The target is a carboxypeptidase regulatory-like domain-containing protein from the candidate phyla of bacteria; the sequence used may be a single domain of it. The binding site is a face of β-strands bordered by loops and a C-terminal helix, and the binder is a helical miniprotein of 77 residues. All structures and binding outcomes here are computer predictions, not measurements.

Target sequence: MTAKWARALAFCIAGLALASTATAEHEVFYRYVVLGYVKDVKGTPLRGVTVEVIREKTGFSYLAETDGEGFYVIVSRLGDESAGERLRVKAESQSTTIVARFDPQNHALERGTRLDFLGKKAVERPTWFASTLKRFLAR

Starting binder: SLLEALEDFYKKLIKEDFKKKSDEELFKIFEEHAKDLSEKDKRILLQFFDFVLLAKEANSEGKLEAFYEQWKRRIEQ

Structure prediction before any mutation:
Amino acid sequence: MTAKWARALAFCIAGLALASTATAEHEVFYRYVVLGYVKDVKGTPLRGVTVEVIREKTGFSYLAETDGEGFYVIVSRLGDESAGERLRVKAESQSTTIVARFDPQNHALERGTRLDFLGKKAVERPTWFASTLKRFLAR
Amino acid sequence: SLLEALEDFYKKLIKEDFKKKSDEELFKIFEEHAKDLSEKDKRILLQFFDFVLLAKEANSEGKLEAFYEQWKRRIEQ
Repeated sequence: MTAKWARALAFCIAGLALASTATAEHEVFYRYVVLGYVKDVKGTPLRGVTVEVIREKTGFSYLAETDGEGFYVIVSRLGDESAGERLRVKAESQSTTIVARFDPQNHALERGTRLDFLGKKAVERPTWFASTLKRFLAR
Repeated sequence: SLLEALEDFYKKLIKEDFKKKSDEELFKIFEEHAKDLSEKDKRILLQFFDFVLLAKEANSEGKLEAFYEQWKRRIEQ
């Protein structure tokens, strides 16, 4: 009786398709999105700019290009254990460091921030993240 | 090659209508196309996979195509 329970638990952990839901949830809940606009000093959108997010802990790099409105979206792979990690974000000759702030126990909300490069300044706008992402996904 | 894996993965996602698949099912498709890649190339394809999930959230084949074209250009350079 106890051996059947132990084998059932091990079998469920060992990679049943349903056991893979934790992996899919982990990938979904463990992404951290960095998005925003890249514009020059006159406010003109900069198209085709490569934006790079680098996890300082690992050196792993994530890239995207800005579109015709100067908008970019980068998806980095940060899990629950990565809350508070430092991320270096580069666009053209600019670089800034941000912190991946999120509640690692909240698996209902998108994780990320908005970071705009406006001329010579990098401006983080975390409270605008969710609405900016929603608008991007809808268009 | 990484480019071939990307193209085959994208084609499979379109053929099987990725929008109607669970995240788990999409990850299985990813693994099938990543299995013979180097560790470096698997990480690059995994980054594209994250955009596949975003395009599914948007319910948008058009966004998937745009992400695919962006990644194709990057890999080709």

Each round tests one mutation in the parent sequence, the best design up to that point. Mutations are always in the binder.

## Round 1: Glu57 to Gln

Glu57, in helix 3, forms a salt bridge with target Arg31, rests against Leu137 and lies near the like-charged Glu110. Changing it to Gln is predicted to destabilize the complex greatly. No reliable pose emerges, suggesting that the salt bridge outweighs any repulsion from Glu110.

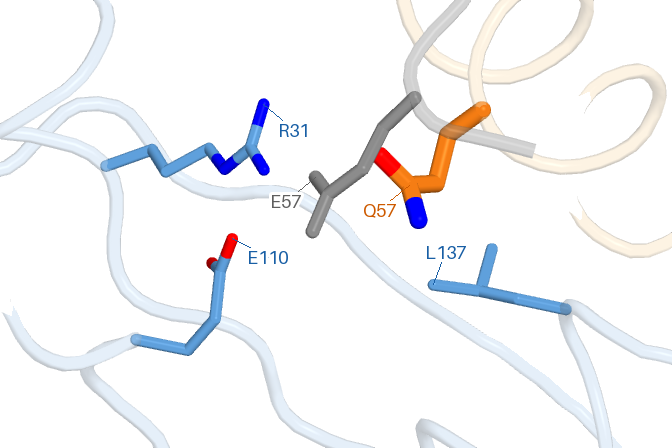
Glu57 to Gln, overlaid on the parent pose near Arg31, Glu110 and Leu137, with the old side chain gray, the new one orange and target residues blue. These views use one predicted model apiece and draw its polar contacts as dashes; the discussion ignores those that don't recur across predictions.

## Round 2: Glu24 to Trp

Glu24, in helix 2, makes no consistent contact with the target. When introduced here, Trp severely impairs predicted binding. The binder has no dependable placement, and the contacts do not explain why.

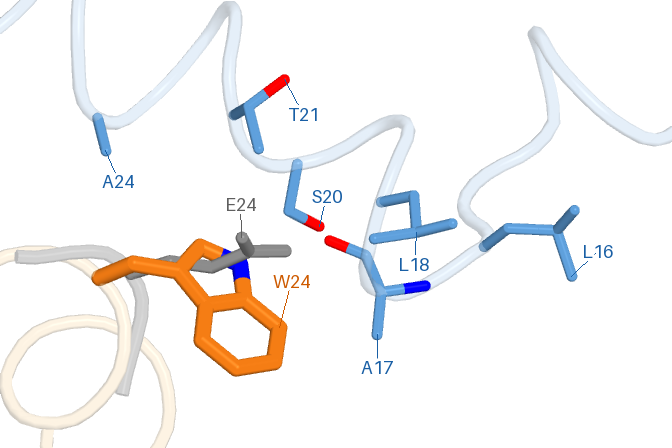
Glu24 to Trp, overlaid on the parent pose near target Leu16, Ala17 and Leu18.

## Round 3: Leu54 to Gln

Leu54, in helix 3, packs against target Leu137. The computed verdict on Gln is a large loss. The pose becomes uncertain, plausibly because a polar amide suits this hydrophobic contact poorly.

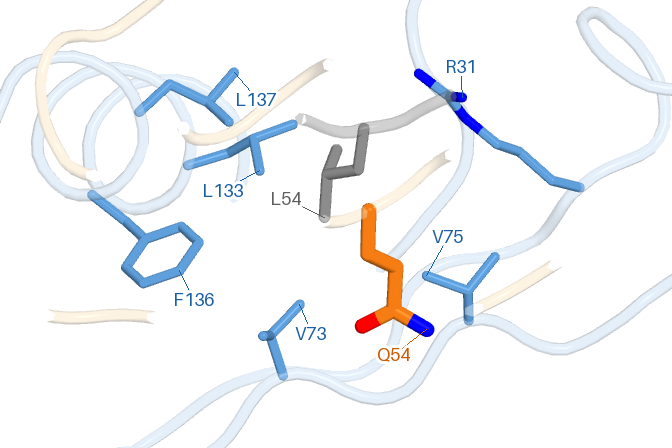
Leu54 to Gln, overlaid on the parent pose near target Val73, Val75 and Leu137.

## Round 4: Glu24 to Met

Glu24, which has no stable target partner, now becomes Met. The prediction reads as a probable large loss in affinity. Again no pose is reliable. Both hydrophobic replacements remove a charge, which may matter in a way the contacts do not show.

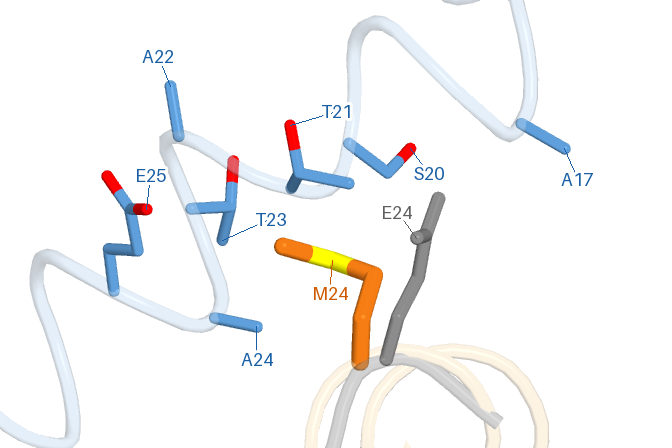
Glu24 to Met, overlaid on the parent pose near target Ser20, Thr21 and Ala22.

## Round 5: Phe49 to Lys

Phe49, in helix 3, only grazes target Glu27. With Lys in its place, affinity is expected to fall sharply. No convincing complex forms. So marginal a contact hardly explains this; the ring may instead support the binder's own fold.

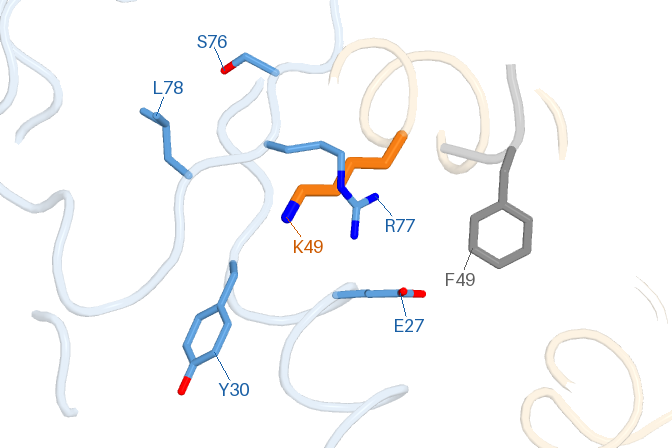
Phe49 to Lys, overlaid on the parent pose near target Glu27, Tyr30 and Arg77.

## Round 6: Leu46 to Glu

Leu46, in helix 3, lies against target Arg77. All told, the Glu variant is predicted to bind about as well as the parent sequence, and it is not kept. Glu46 retains the packing and adds a salt bridge to Arg77, while the pose shifts, bringing binder Phe27 to target Leu9 and binder Glu57 to target His26. The charge pair may merely offset the loss of hydrophobic surface.

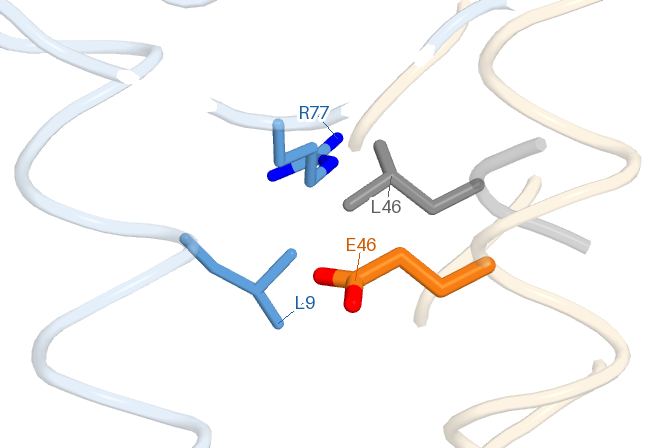
Leu46 to Glu, with target Leu9 and Arg77.

## Round 7: Ala58 to Tyr

Ala58, in helix 3, contacts target Leu137. Changing it to Tyr destabilizes the modelled complex. Tyr58 still meets Leu137, but the pose moves. Binder Ser60 gains a hydrogen bond to the Leu137 backbone, among other new contacts, while binder Glu57 leaves Leu137 and binder Lys63 loses its bond to the target Arg139 backbone. The larger ring probably displaces its neighbors.

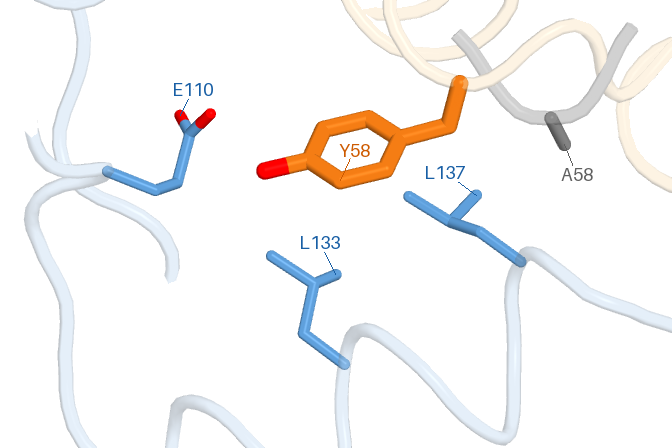
Ala58 to Tyr, with target Glu110, Leu133 and Leu137.

## Round 8: Phe51 to Ala

Phe51, in helix 3, covers target Val73 and Val75. Introducing Ala strongly impairs predicted binding. No trustworthy pose remains, probably because a methyl group cannot fill the space the ring occupied.

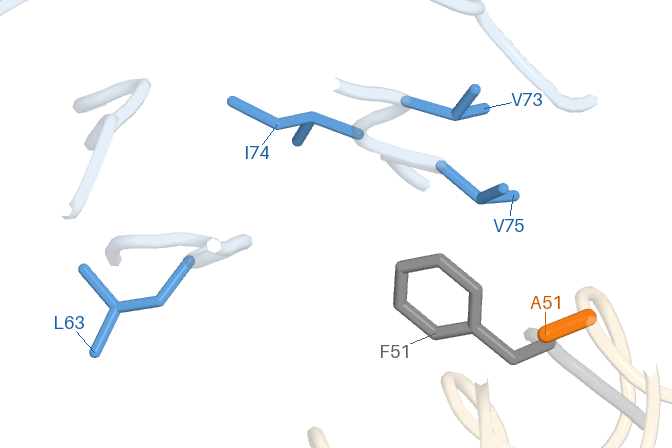
Phe51 to Ala, with target Leu63, Val73, Ile74 and Val75.

## Round 9: Arg73 to His

Arg73, in helix 4, forms a salt bridge with target Glu65. The computed verdict on His is a heavy loss. His73 hardly reaches Glu65, and the shifted binder gives up contacts with target Leu137 and Arg139, although its Phe51 gains target Ile74. Histidine is likely too short and too weakly charged to hold the pairing.

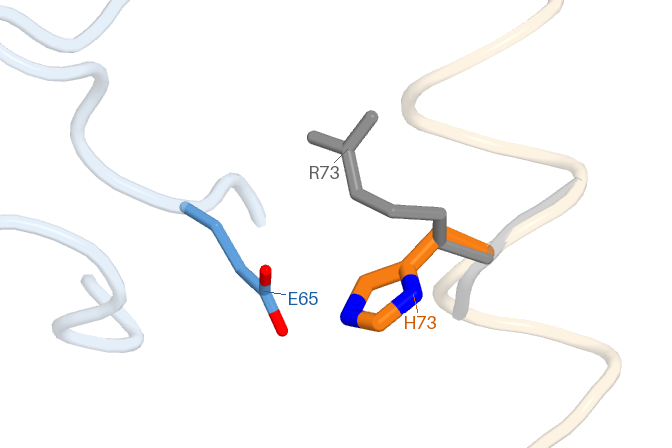
Arg73 to His beside target Glu65, with the parent binder overlaid on the new pose.

## Round 10: Gln70 to Met

Gln70, in helix 4, rests on target Ala64. The prediction for Met points to a large gain in affinity, and this variant becomes the parent sequence. Met70 packs against both Ala64 and Glu65, and a shift in pose brings binder Phe27 onto target Phe11. A flexible nonpolar chain probably covers this strand without the cost of burying an amide.

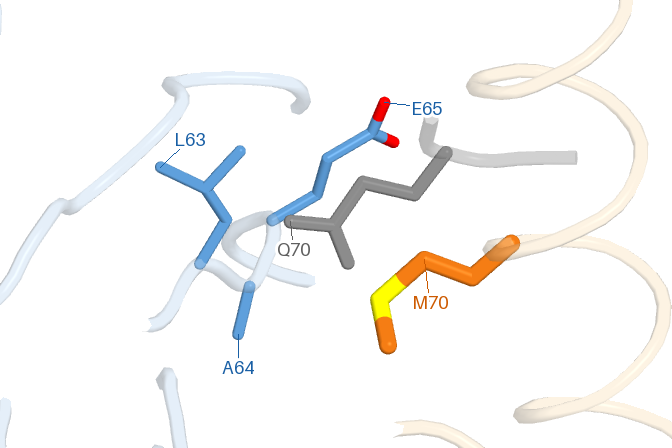
Gln70 to Met, with target Leu63, Ala64 and Glu65.

## Round 11: Phe67 to Leu

Phe67, in helix 4, packs against target Phe136. With Leu there, affinity is expected to drop steeply. Leu67 scarcely contacts Phe136 and the binder adopts a different pose, suggesting that the aromatic pair helps set its orientation.

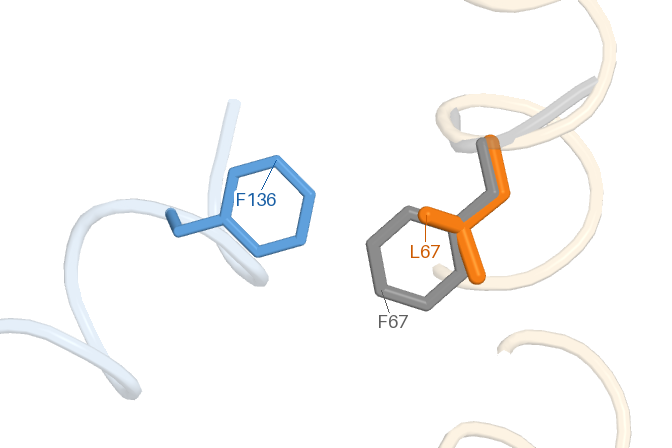
Phe67 to Leu beside target Phe136, with the parent binder overlaid on the new pose.

## Round 12: Leu54 to Trp

In the current parent sequence, Leu54 touches target Val73 and Leu137. Overall, the Trp variant is predicted to bind far more weakly. It finds no reliable pose. Taken with the Gln result, this suggests that the position needs a hydrophobic side chain of moderate size.

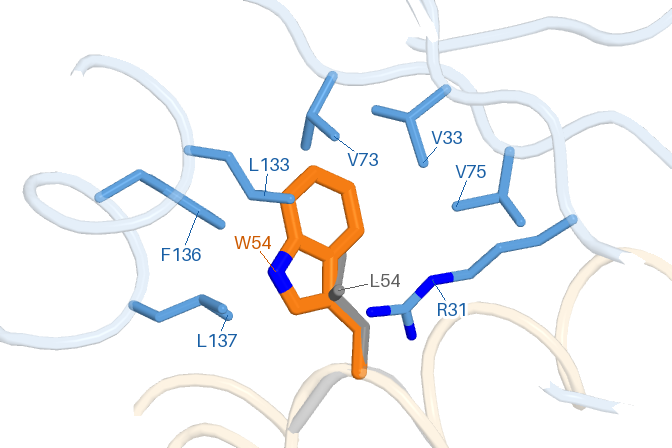
Leu54 to Trp, overlaid on the parent pose near target Val73, Val75 and Leu137.

## Round 13: Met70 to Arg

Met70 lies across target Ala64 and Glu65. Changing it to Arg is predicted to destabilize the complex severely. Despite the acidic neighbor, no credible pose appears. Since Met outperforms both Gln and Arg, nonpolar packing seems to be what this position rewards.

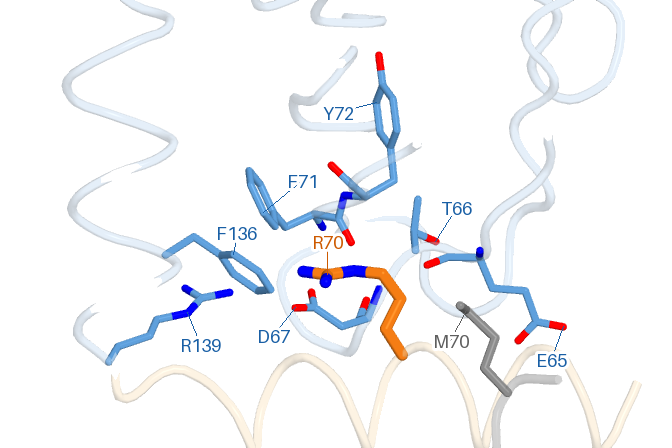
Met70 to Arg, overlaid on the parent pose near target Glu65, Thr66 and Asp67.

## Round 14: Asp50 to Glu

Asp50, in helix 3, packs against target Val75 and Arg77 and forms a salt bridge with the latter. When introduced here, Glu greatly impairs modelled binding. The pose is uncertain even though the charge is conserved, so the extra methylene may misplace the carboxylate.

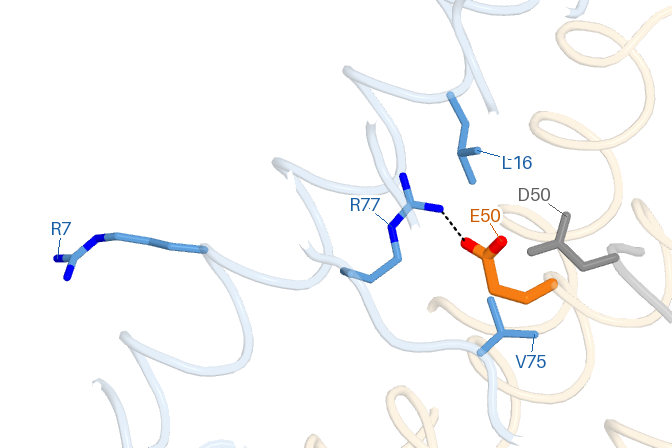
Asp50 to Glu, with target Val75 and Arg77.

## Round 15: Arg74 to Leu

Arg74, in helix 4, leans on target Leu63. The computed verdict on Leu is a gain, and the mutation joins Met70 in the parent sequence. Leu74 contacts Leu63, Ala64 and Glu65, probably a better match for this largely nonpolar patch. As the pose shifts, binder Gln47 hydrogen-bonds to the Leu63 backbone and binder Trp71 reaches the same residue. Binder Leu54 trades target Leu137 for Val75, while binder Phe51 and Phe27 lose Val75 and Phe11, respectively.

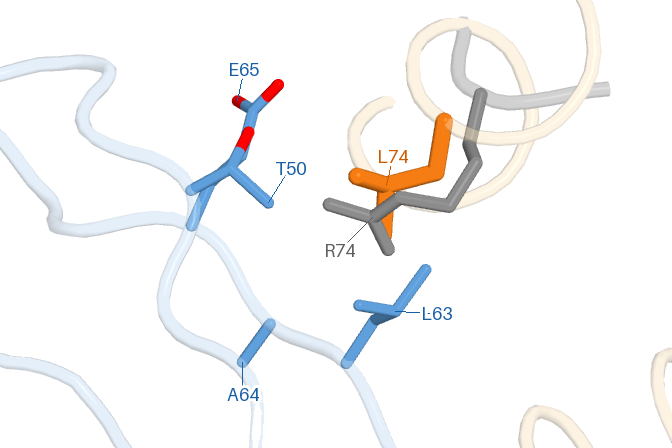
Arg74 to Leu, with target Thr50, Leu63, Ala64 and Glu65.

## Round 16: Leu46 to Gln

Leu46 still rests on target Arg77. The prediction for Gln indicates a probable loss in affinity. Gln46 keeps that contact; elsewhere, binder Lys63 gains packing on target Leu137 and binder Trp71 loses target Leu63. Gln offers neither the hydrophobicity of Leu nor the charge of Glu, which may explain the decline.

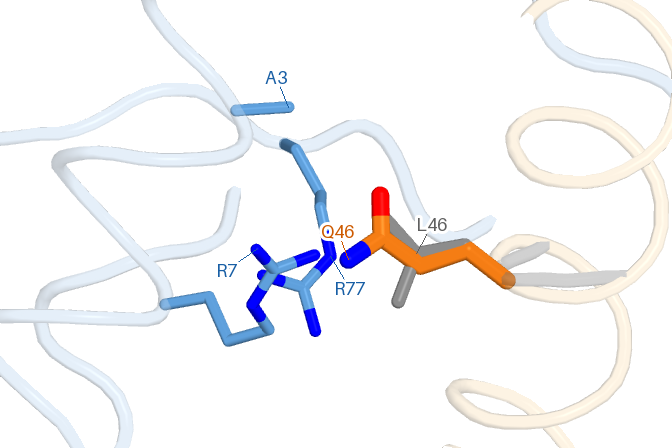
Leu46 to Gln near target Ala3, Arg7 and Arg77, with the parent binder overlaid on the new pose.

## Round 17: Phe51 to His

Phe51 now packs against target Val73 alone. With His in its place, affinity is expected to increase, and the mutation is carried forward. His51 hydrogen-bonds to the Val73 backbone. Binder Arg73 gains packing on target Glu65, and binder Leu74 moves from target Leu63 to Thr50. Unlike Ala, His keeps a ring here, and its polar nitrogen likely adds to the fit by satisfying an exposed backbone group.

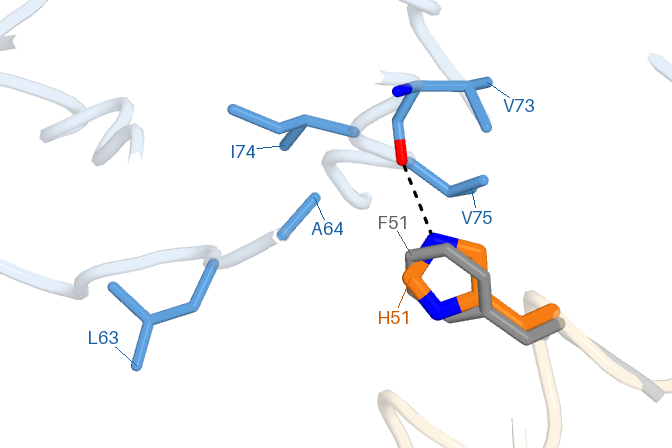
Phe51 to His, with target Val73, Ile74 and Val75.

## Round 18: Glu24 to Asp

In this parent sequence, Glu24 just brushes target His26. All told, the Asp variant is predicted to bind much the same, and it is not adopted. The pose shifts, leaving Asp24 in faint contact with target Lys4 and Trp5. Given the Trp and Met results, an acidic or polar residue seems preferred, though the contacts offer no reason.

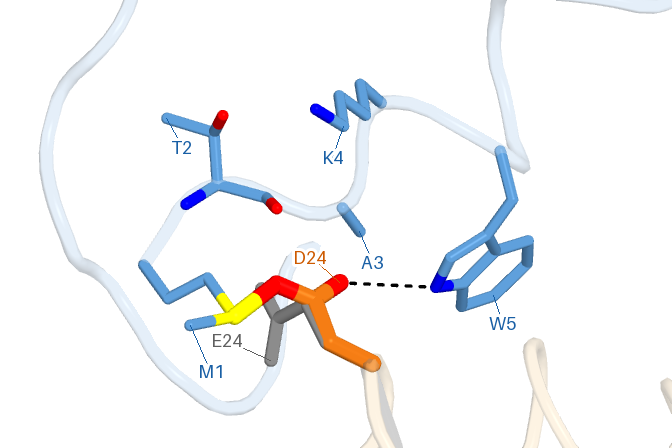
Glu24 to Asp near target Lys4 and Trp5, with the parent binder overlaid on the new pose.

## Round 19: Asp50 to Ile

Asp50 contacts target Val75 and pairs with Arg77. Changing it to Ile strongly destabilizes the predicted complex. Ile50 packs against both residues but cannot form the salt bridge. The binder shifts, gaining a contact between its Asp23 and target Phe29 but losing helix 4 packing on target Glu65 and Thr50. As Glu also fares badly, both charge and short reach appear to matter.

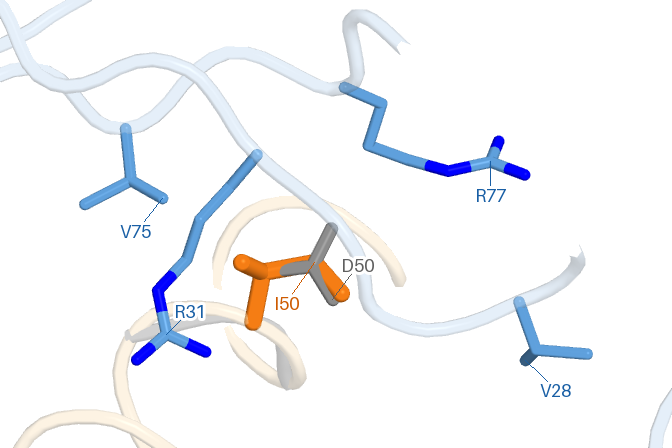
Asp50 to Ile near target Val75 and Arg77, with the parent binder overlaid on the new pose.

## The final design

The best design combines Gln70 to Met, Arg74 to Leu and Phe51 to His. It is predicted to bind far more strongly than the starting binder, with a confidently modelled interface.

Final binder: SLLEALEDFYKKLIKEDFKKKSDEELFKIFEEHAKDLSEKDKRILLQFFDHVLLAKEANSEGKLEAFYEMWKRLIEQ

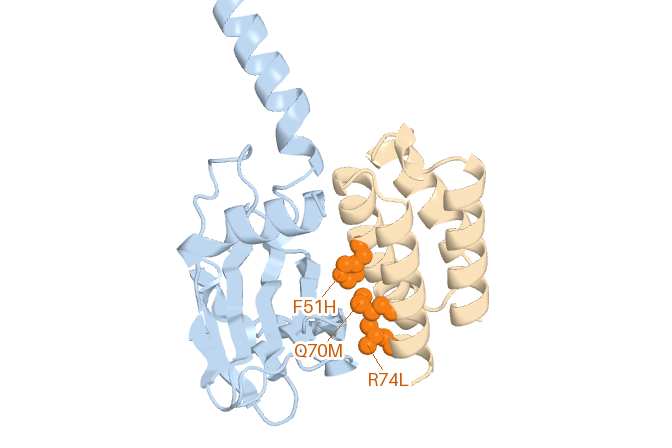
The final complex, with the target pale blue, the binder pale orange and the mutated side chains as orange spheres.

The predictions favor an interface carried by helices 3 and 4, with three salt bridges: binder Asp50 to target Arg77, binder Glu57 to target Arg31, and binder Arg73 to target Glu65. Among these they favor nonpolar packing, with binder Leu54 on target Val73 and Val75, an aromatic Phe67 against target Phe136, and Met70 and Leu74 over the strand bearing target Ala64. His at binder position 51 supplies a ring and a backbone hydrogen bond, while binder Gln47 and Lys63, neither of them varied, also bond to the target backbone. Binder position 46 accepts Leu or Glu beside target Arg77, but Gln less well.

The predictions disfavor removing the salt-bridge charges or lengthening Asp50, adding bulk at binder positions 54 or 58, shrinking 51 to Ala or 67 to Leu, and placing Gln at 54 or Arg at 70. They also favor keeping the binder's Phe49 and an acidic residue at position 24, although neither makes much contact with the target.